Engineer: The target is a SpoIIAA-like protein from Eubacteriales, and the site is a mostly helical surface crowded with charged side chains. How does a nanobody fit against acids and bases that lie so close together?

The target sequence is MRDAQNNVIIRESFSMAFQGGEIWFCQLDALYEEKELVMEKFHKDMDSIRRPSATGLVGINLNQTAVDREMAAEIANRLIEFEKLRRVVFVGVNRKIKHVIKKQLSHSGKTIGFLYTFIEDFEKAKLWLVGKQ

The starting nanobody is EVQLVESGGGLVQPGGSLTLSCAASAFNVRFYLMAWYRQAPGKKRELVAGIDVWGTTYYDDSVKGRFTISRDNAKNSVYLQMNSLRAEDTAVYYCARARYRNFDEDLGVWGQGTLVTVSS

Predicted complex (target, then binder):
């Protein structure tokens, strides 16, 4: 059942100090068609940012990872659950998935407390996460 | 709002069977590690069964062969089929959306529980 994981390199999510803040990148990239792995890793990684000291500046890297509509909606749903989020940047989502995420975040039964955007360039994504707004 | 609502608890004789249900709202059980825990009076809460995103199931040794965890994605629900019930199975049973690994973490999302009493 999990043999496909042997053909995929799993990159560790990380935090880094950047311009006086700590940003967190959830690395879900290059997981191709491994949908269960993507969701399990996403939840595992999001659990790690629940520390009281977490800054709420989060990047979600989905480059080279297949995401269907249900997954995209669930990723958005999980992000809504985190009250400490301030900014979220999505990297590597196509137009269809971008639309699903936007729809889910705008139609939630809970007012979201974070700003979000979609940026492909990692340096620009980091700058946006720590920006004035 | 994220919620888990357990049902199906009750009074049952030793050797009997009972099915517990857990309905989830505001998230899709398909994408989470889901678990049943139980807590007997004066004891700490303990893991009973779990099911991960791959559908792999886990059971405490005390319930293996008697209990079966399952998931119905269409009904967004998780079930615990309990057979060959014993007095020591008496507890409040909780459905949980568990933390991602080692079911020892107590930071998941929990329901309010359903009481199972196994007694003559």

Analyst: We can compare each design with its parent, the best design up to that point. All structures and binding outcomes here are computed, and none is measured.

Engineer: What does p.Asn28Tyr do in CDR1?

Analyst: Predicted affinity decreases sharply. Binder Asn28 makes a backbone hydrogen bond to target Glu74, whereas the tyrosine design cannot be placed reliably. The loop may need a compact residue here, but that is an inference.

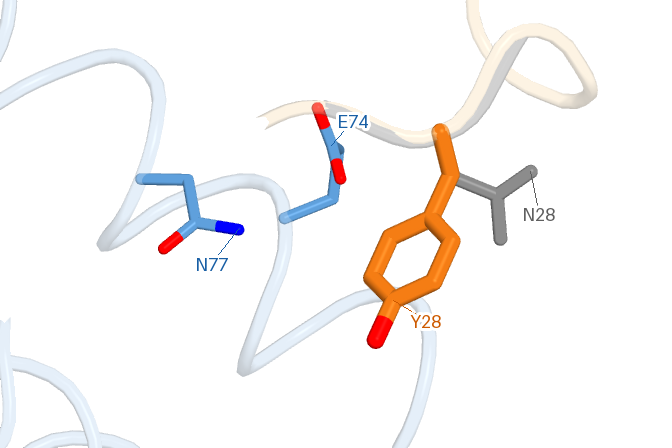
Mutation p.Asn28Tyr is overlaid on the parent's pose near target Glu74 and Asn77, with the old side chain gray, the new one orange and target residues blue. Dashes in these pictures mark polar contacts in a single prediction; the text follows the consensus of the predictions, so the two can differ.

Engineer: And p.Trp54Tyr, in CDR2?

Analyst: It is predicted to bind more tightly and becomes the parent. Tryptophan rests against target Arg2, Glu36, Leu37 and Glu40, and tyrosine keeps all but Leu37. Binder Val2 also loses target Glu81, and binder Tyr58 its hydrogen bond to target Arg2. A smaller, more polar ring may suit this charged patch, though the contacts alone don't explain the gain.

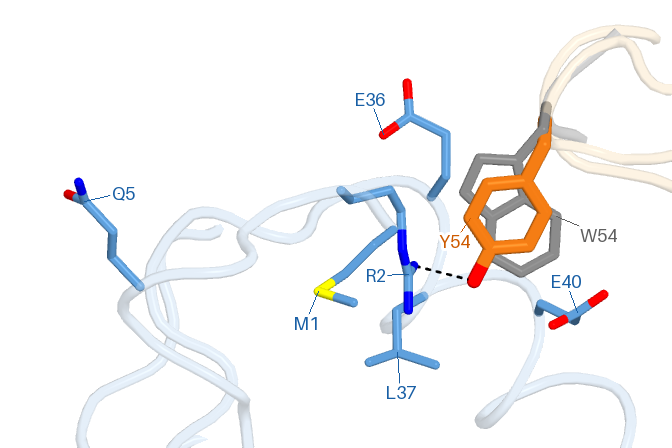
Mutation p.Trp54Tyr is shown with target Arg2, Glu36, Leu37 and Glu40.

Engineer: What about p.Tyr100Trp, in CDR3?

Analyst: That design is predicted to bind more weakly. Both rings lie against target Glu40, His43 and Lys44, but the backbone hydrogen bond to target Asp47 disappears. The larger ring may nudge the loop out of position.

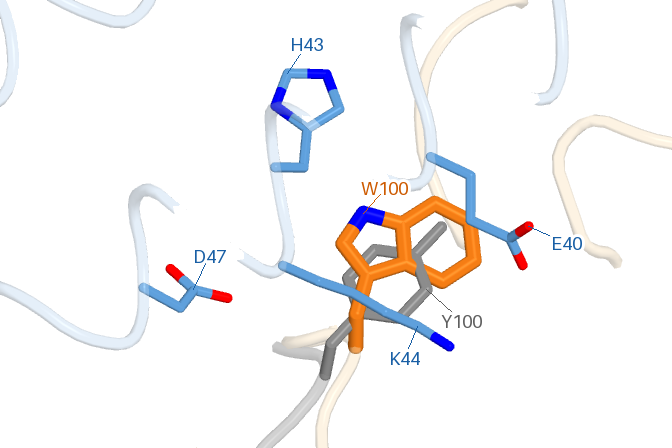
Mutation p.Tyr100Trp is shown with target Glu40, His43, Lys44 and Asp47.

Engineer: How does the neighbouring p.Arg101Asn fare?

Analyst: Predicted affinity increases, and the mutation is carried forward. Arginine only grazes target Asp47 and Ser48, while asparagine settles against Asp47. A short polar side chain seems to fit better than a long one whose charge finds no firm partner.

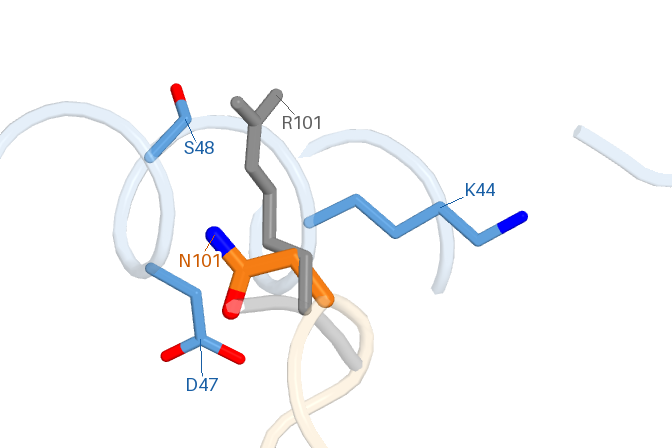
Mutation p.Arg101Asn appears beside target Lys44, Asp47 and Ser48.

Engineer: What happens with p.Asp52Arg, in CDR2?

Analyst: It is predicted to destabilize the complex greatly. Binder Asp52 sits near the like-charged target Glu40, and arginine does form a salt bridge there. However, the pose shifts, binder Tyr32 loses its packing against target Glu74, and binder Asn101 leaves target Asp47. The new ion pair apparently comes at the cost of the wider fit.

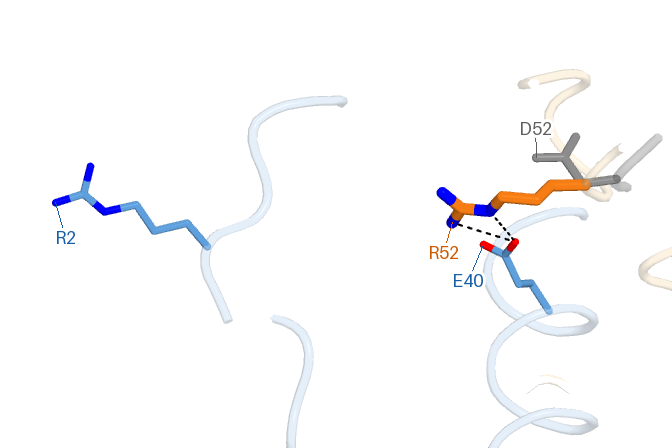
Mutation p.Asp52Arg is shown with target Arg2 and Glu40.

Engineer: And p.Asp52Leu at the same position?

Analyst: It is predicted to be strongly deleterious. Leucine removes the charge near target Glu40, but yields no trustworthy pose. Both replacements suggest that aspartate's small size or negative charge matters, and in the starting design it pairs with target Arg2.

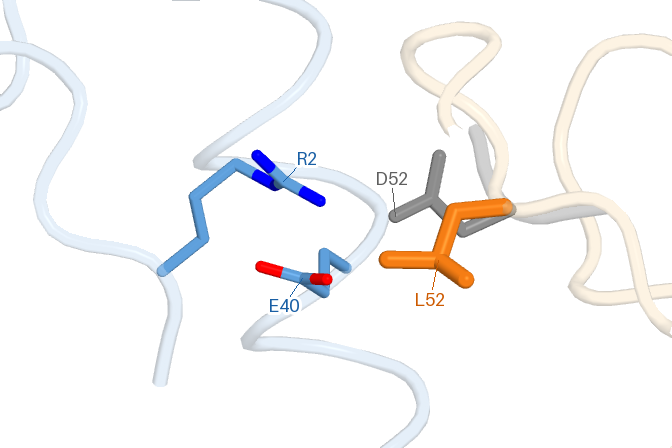
Mutation p.Asp52Leu is overlaid on the parent's pose near target Arg2 and Glu40.

Engineer: What does p.Phe31Pro do in CDR1?

Analyst: The design is predicted to bind far more weakly. Binder Phe31 nestles among target Met39, Glu70, Met71 and Glu74, with a backbone hydrogen bond to target His43. With proline, the binding geometry is uncertain. It probably gives up the packing against the methionines while also constraining the backbone.

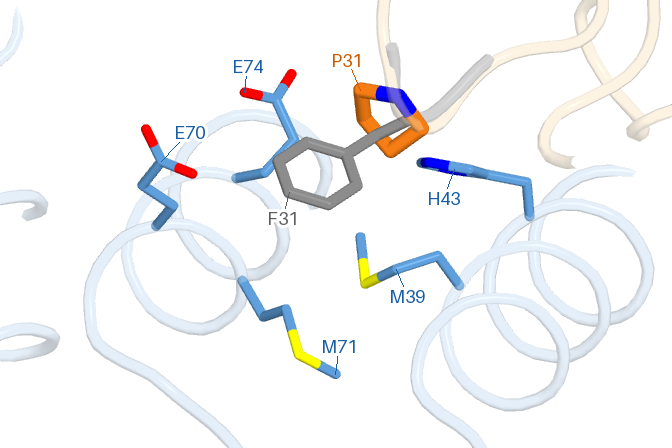
Mutation p.Phe31Pro is overlaid on the parent's pose among target Met39, His43, Glu70, Met71 and Glu74.

Engineer: How does p.Tyr100Trp behave now that the parent carries Asn101?

Analyst: Predicted affinity decreases steeply. This time the backbone hydrogen bond to target Asp47 survives, but the ring loses target His43, and binder Asn101 no longer rests against Asp47. In both backgrounds, tryptophan seems too bulky to preserve everything tyrosine does.

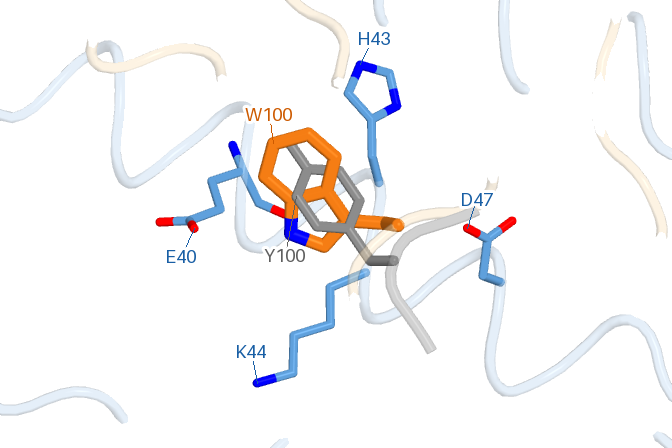
Mutation p.Tyr100Trp appears beside target Glu40, His43, Lys44 and Asp47.

Engineer: What about p.Tyr54Arg, in CDR2?

Analyst: It is predicted to destabilize the complex. In this parent, tyrosine lies against target Arg2, Glu36 and Glu40 and hydrogen bonds to the backbone of target Leu37. Arginine trades all that for a hydrogen bond to target Gln5. Despite the nearby acids, ring packing appears more useful than a positive charge.

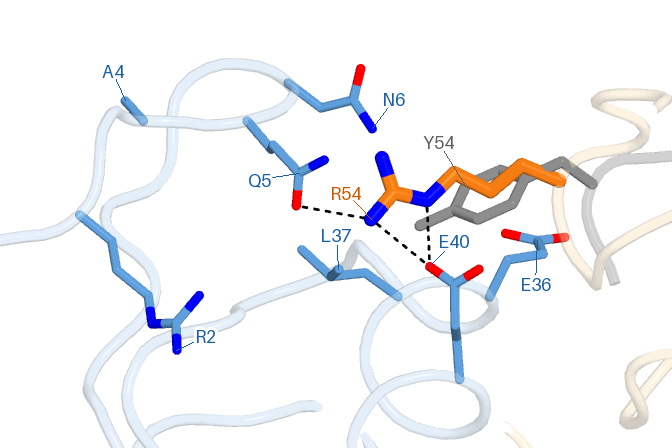
Mutation p.Tyr54Arg is shown with target Arg2, Gln5, Glu36, Leu37 and Glu40.

Engineer: And p.Thr56Glu, in the same loop?

Analyst: It is predicted to be neutral, so the parent keeps threonine. A hydrogen bond to target Arg2 becomes a salt bridge. The cost of drawing a charged group away from water may cancel the added attraction.

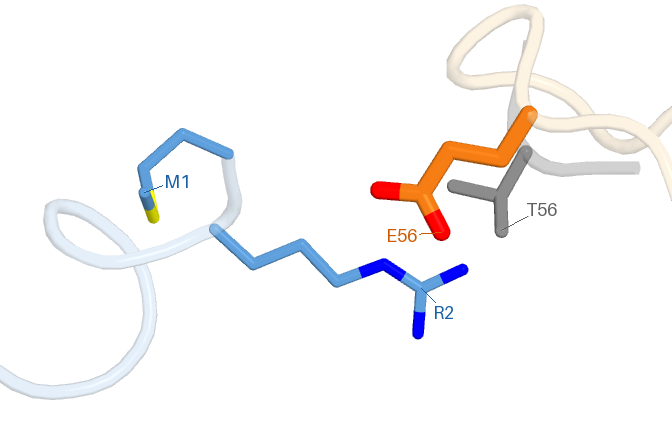
Mutation p.Thr56Glu appears beside target Met1 and Arg2.

Engineer: What comes of p.Tyr32Arg, in CDR1?

Analyst: This design is predicted to bind more weakly. Tyrosine touches target His43 and Glu74 and hydrogen bonds to the latter. Arginine retains only His43 and brings its positive charge near target Arg78. Binder Val2 regains target Glu81, but binder Phe31 loses its hydrogen bond to His43, and binder Asn101 its contact with target Asp47. Repulsion and lost contacts plausibly both contribute.

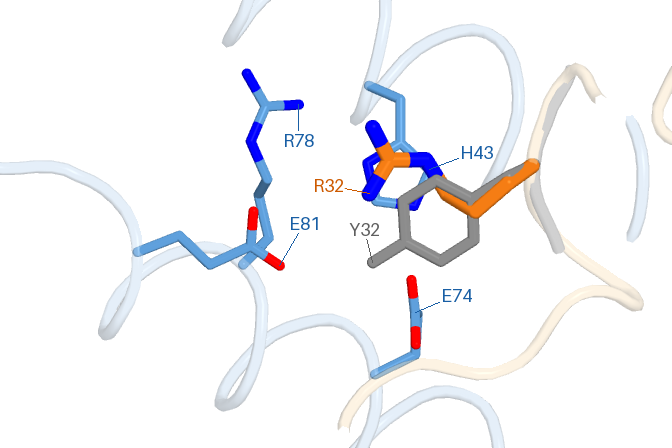
Mutation p.Tyr32Arg is shown with target His43, Glu74, Arg78 and Glu81.

Engineer: How does p.Val53Ala fare in CDR2?

Analyst: Predicted affinity decreases greatly. Valine sits against target Glu36 and Glu40, and the alanine design has no dependable pose. A lone methyl may be too small to reach the carbon stems of those glutamates.

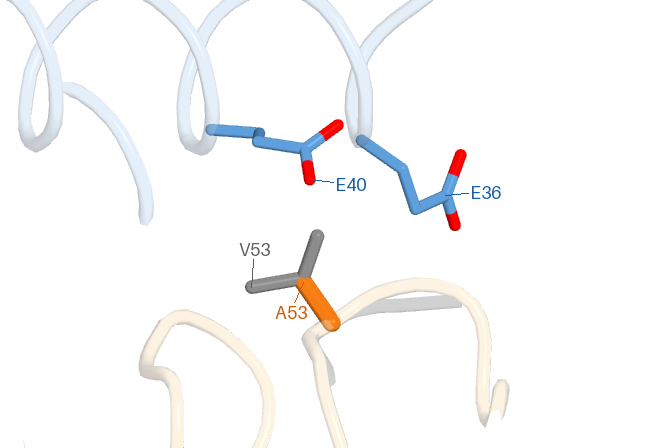
Mutation p.Val53Ala appears beside target Glu36 and Glu40.

Engineer: What about p.Arg97Glu, in CDR3?

Analyst: It is predicted to be severely deleterious. Binder Arg97 forms a salt bridge with target Glu81, although it lies near target Arg78. The glutamate design cannot be positioned with confidence. Reversing the charge presumably turns the attraction to Glu81 into repulsion, outweighing any benefit near Arg78.

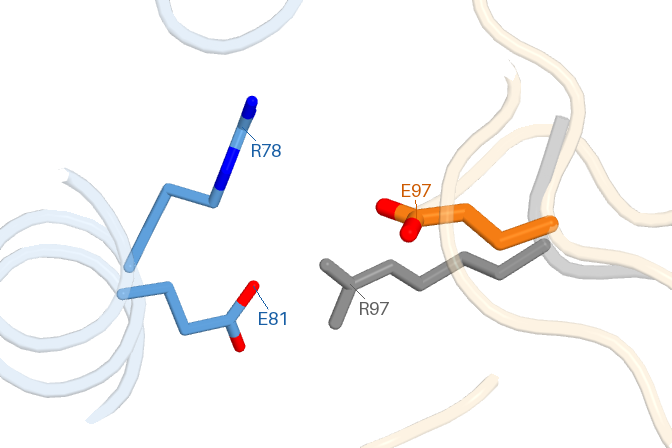
Mutation p.Arg97Glu is overlaid on the parent's pose near target Arg78 and Glu81.

Engineer: And p.Val53Tyr, back in CDR2?

Analyst: It is predicted to bind much more weakly. Valine's fit against target Glu36 and Glu40 gives way to an uncertain arrangement. Together with the alanine result, this suggests a space with a narrow tolerance for size.

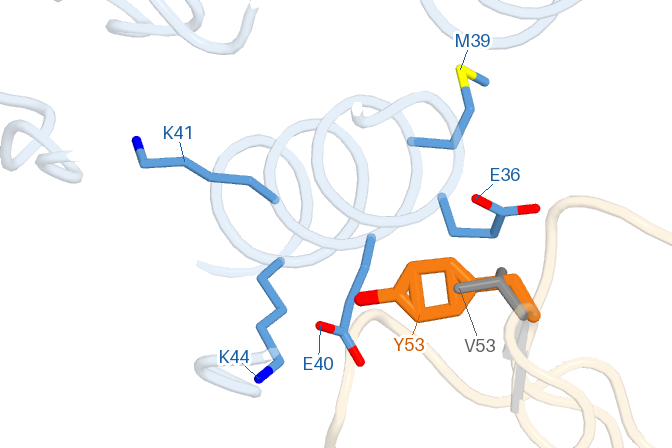
Mutation p.Val53Tyr is overlaid on the parent's pose near target Glu36, Met39, Glu40, Lys41 and Lys44.

Engineer: What does p.Arg99Tyr do in CDR3?

Analyst: It is predicted to stabilize the complex and is kept. Both side chains contact target Asp47 and Arg50. Tyrosine gives up a hydrogen bond to the Asp47 backbone, but removes a positive charge beside Arg50. That target arginine now gains a hydrogen bond from binder Asn101 and a salt bridge with binder Asp106, while binder Phe103 meets target Pro52. Relieving the repulsion probably lets the loop settle closer.

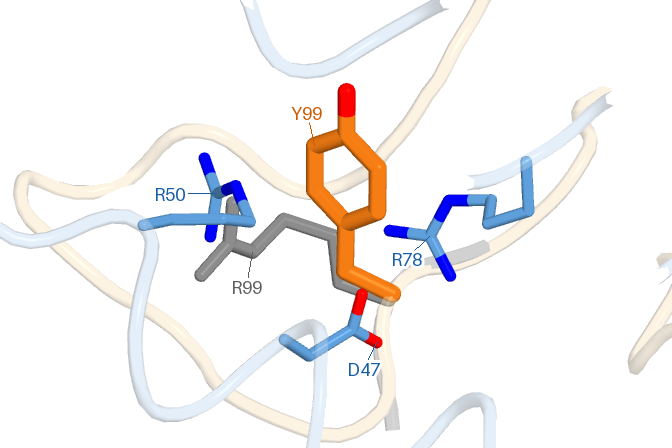
Mutation p.Arg99Tyr is shown with target Asp47, Arg50 and Arg78.

Engineer: Which design is best overall?

Analyst: The one carrying p.Trp54Tyr/p.Arg101Asn/p.Arg99Tyr. It is predicted to bind far more tightly than the start, with a confidently modelled interface.

Its sequence is EVQLVESGGGLVQPGGSLTLSCAASAFNVRFYLMAWYRQAPGKKRELVAGIDVYGTTYYDDSVKGRFTISRDNAKNSVYLQMNSLRAEDTAVYYCARAYYNNFDEDLGVWGQGTLVTVSS

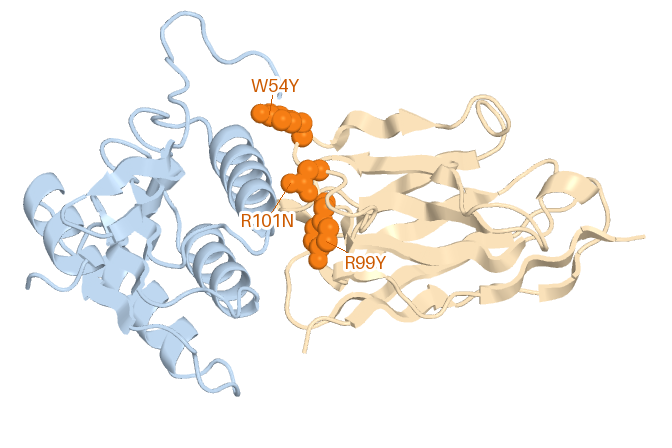
The whole final complex shows the target in pale blue and the binder in pale orange, with side chains that differ from the start as orange spheres.

Engineer: So what does this target want from a binder?

Analyst: The predictions favor aromatic rings against its helices: binder Phe31 at target Met39 and Met71, Tyr32 at target His43 and Glu74, Tyr54 at target Glu36 and Glu40, Tyr99 at target Asp47 and Arg50, and Tyr100 at target Glu40, His43 and Lys44. Around them, they favor compact binder residues, namely Asn28, Asp52, Val53 and Asn101, while position 56 accepts threonine or glutamate. Binder Arg30, Asp52, Arg97 and Asp106 pair with target Glu70, Arg2, Glu81 and Arg50 respectively, although no mutation tests Arg30 or Asp106.

On the binder, the predictions disfavor arginine at 32, 52, 54, 99 and 101, tryptophan at 54 and 100, tyrosine at 28, proline at 31, leucine at 52, glutamate at 97, and a much smaller or larger residue at 53. A new salt bridge is not enough by itself to improve predicted binding, so each charge has to be judged along with the packing around it.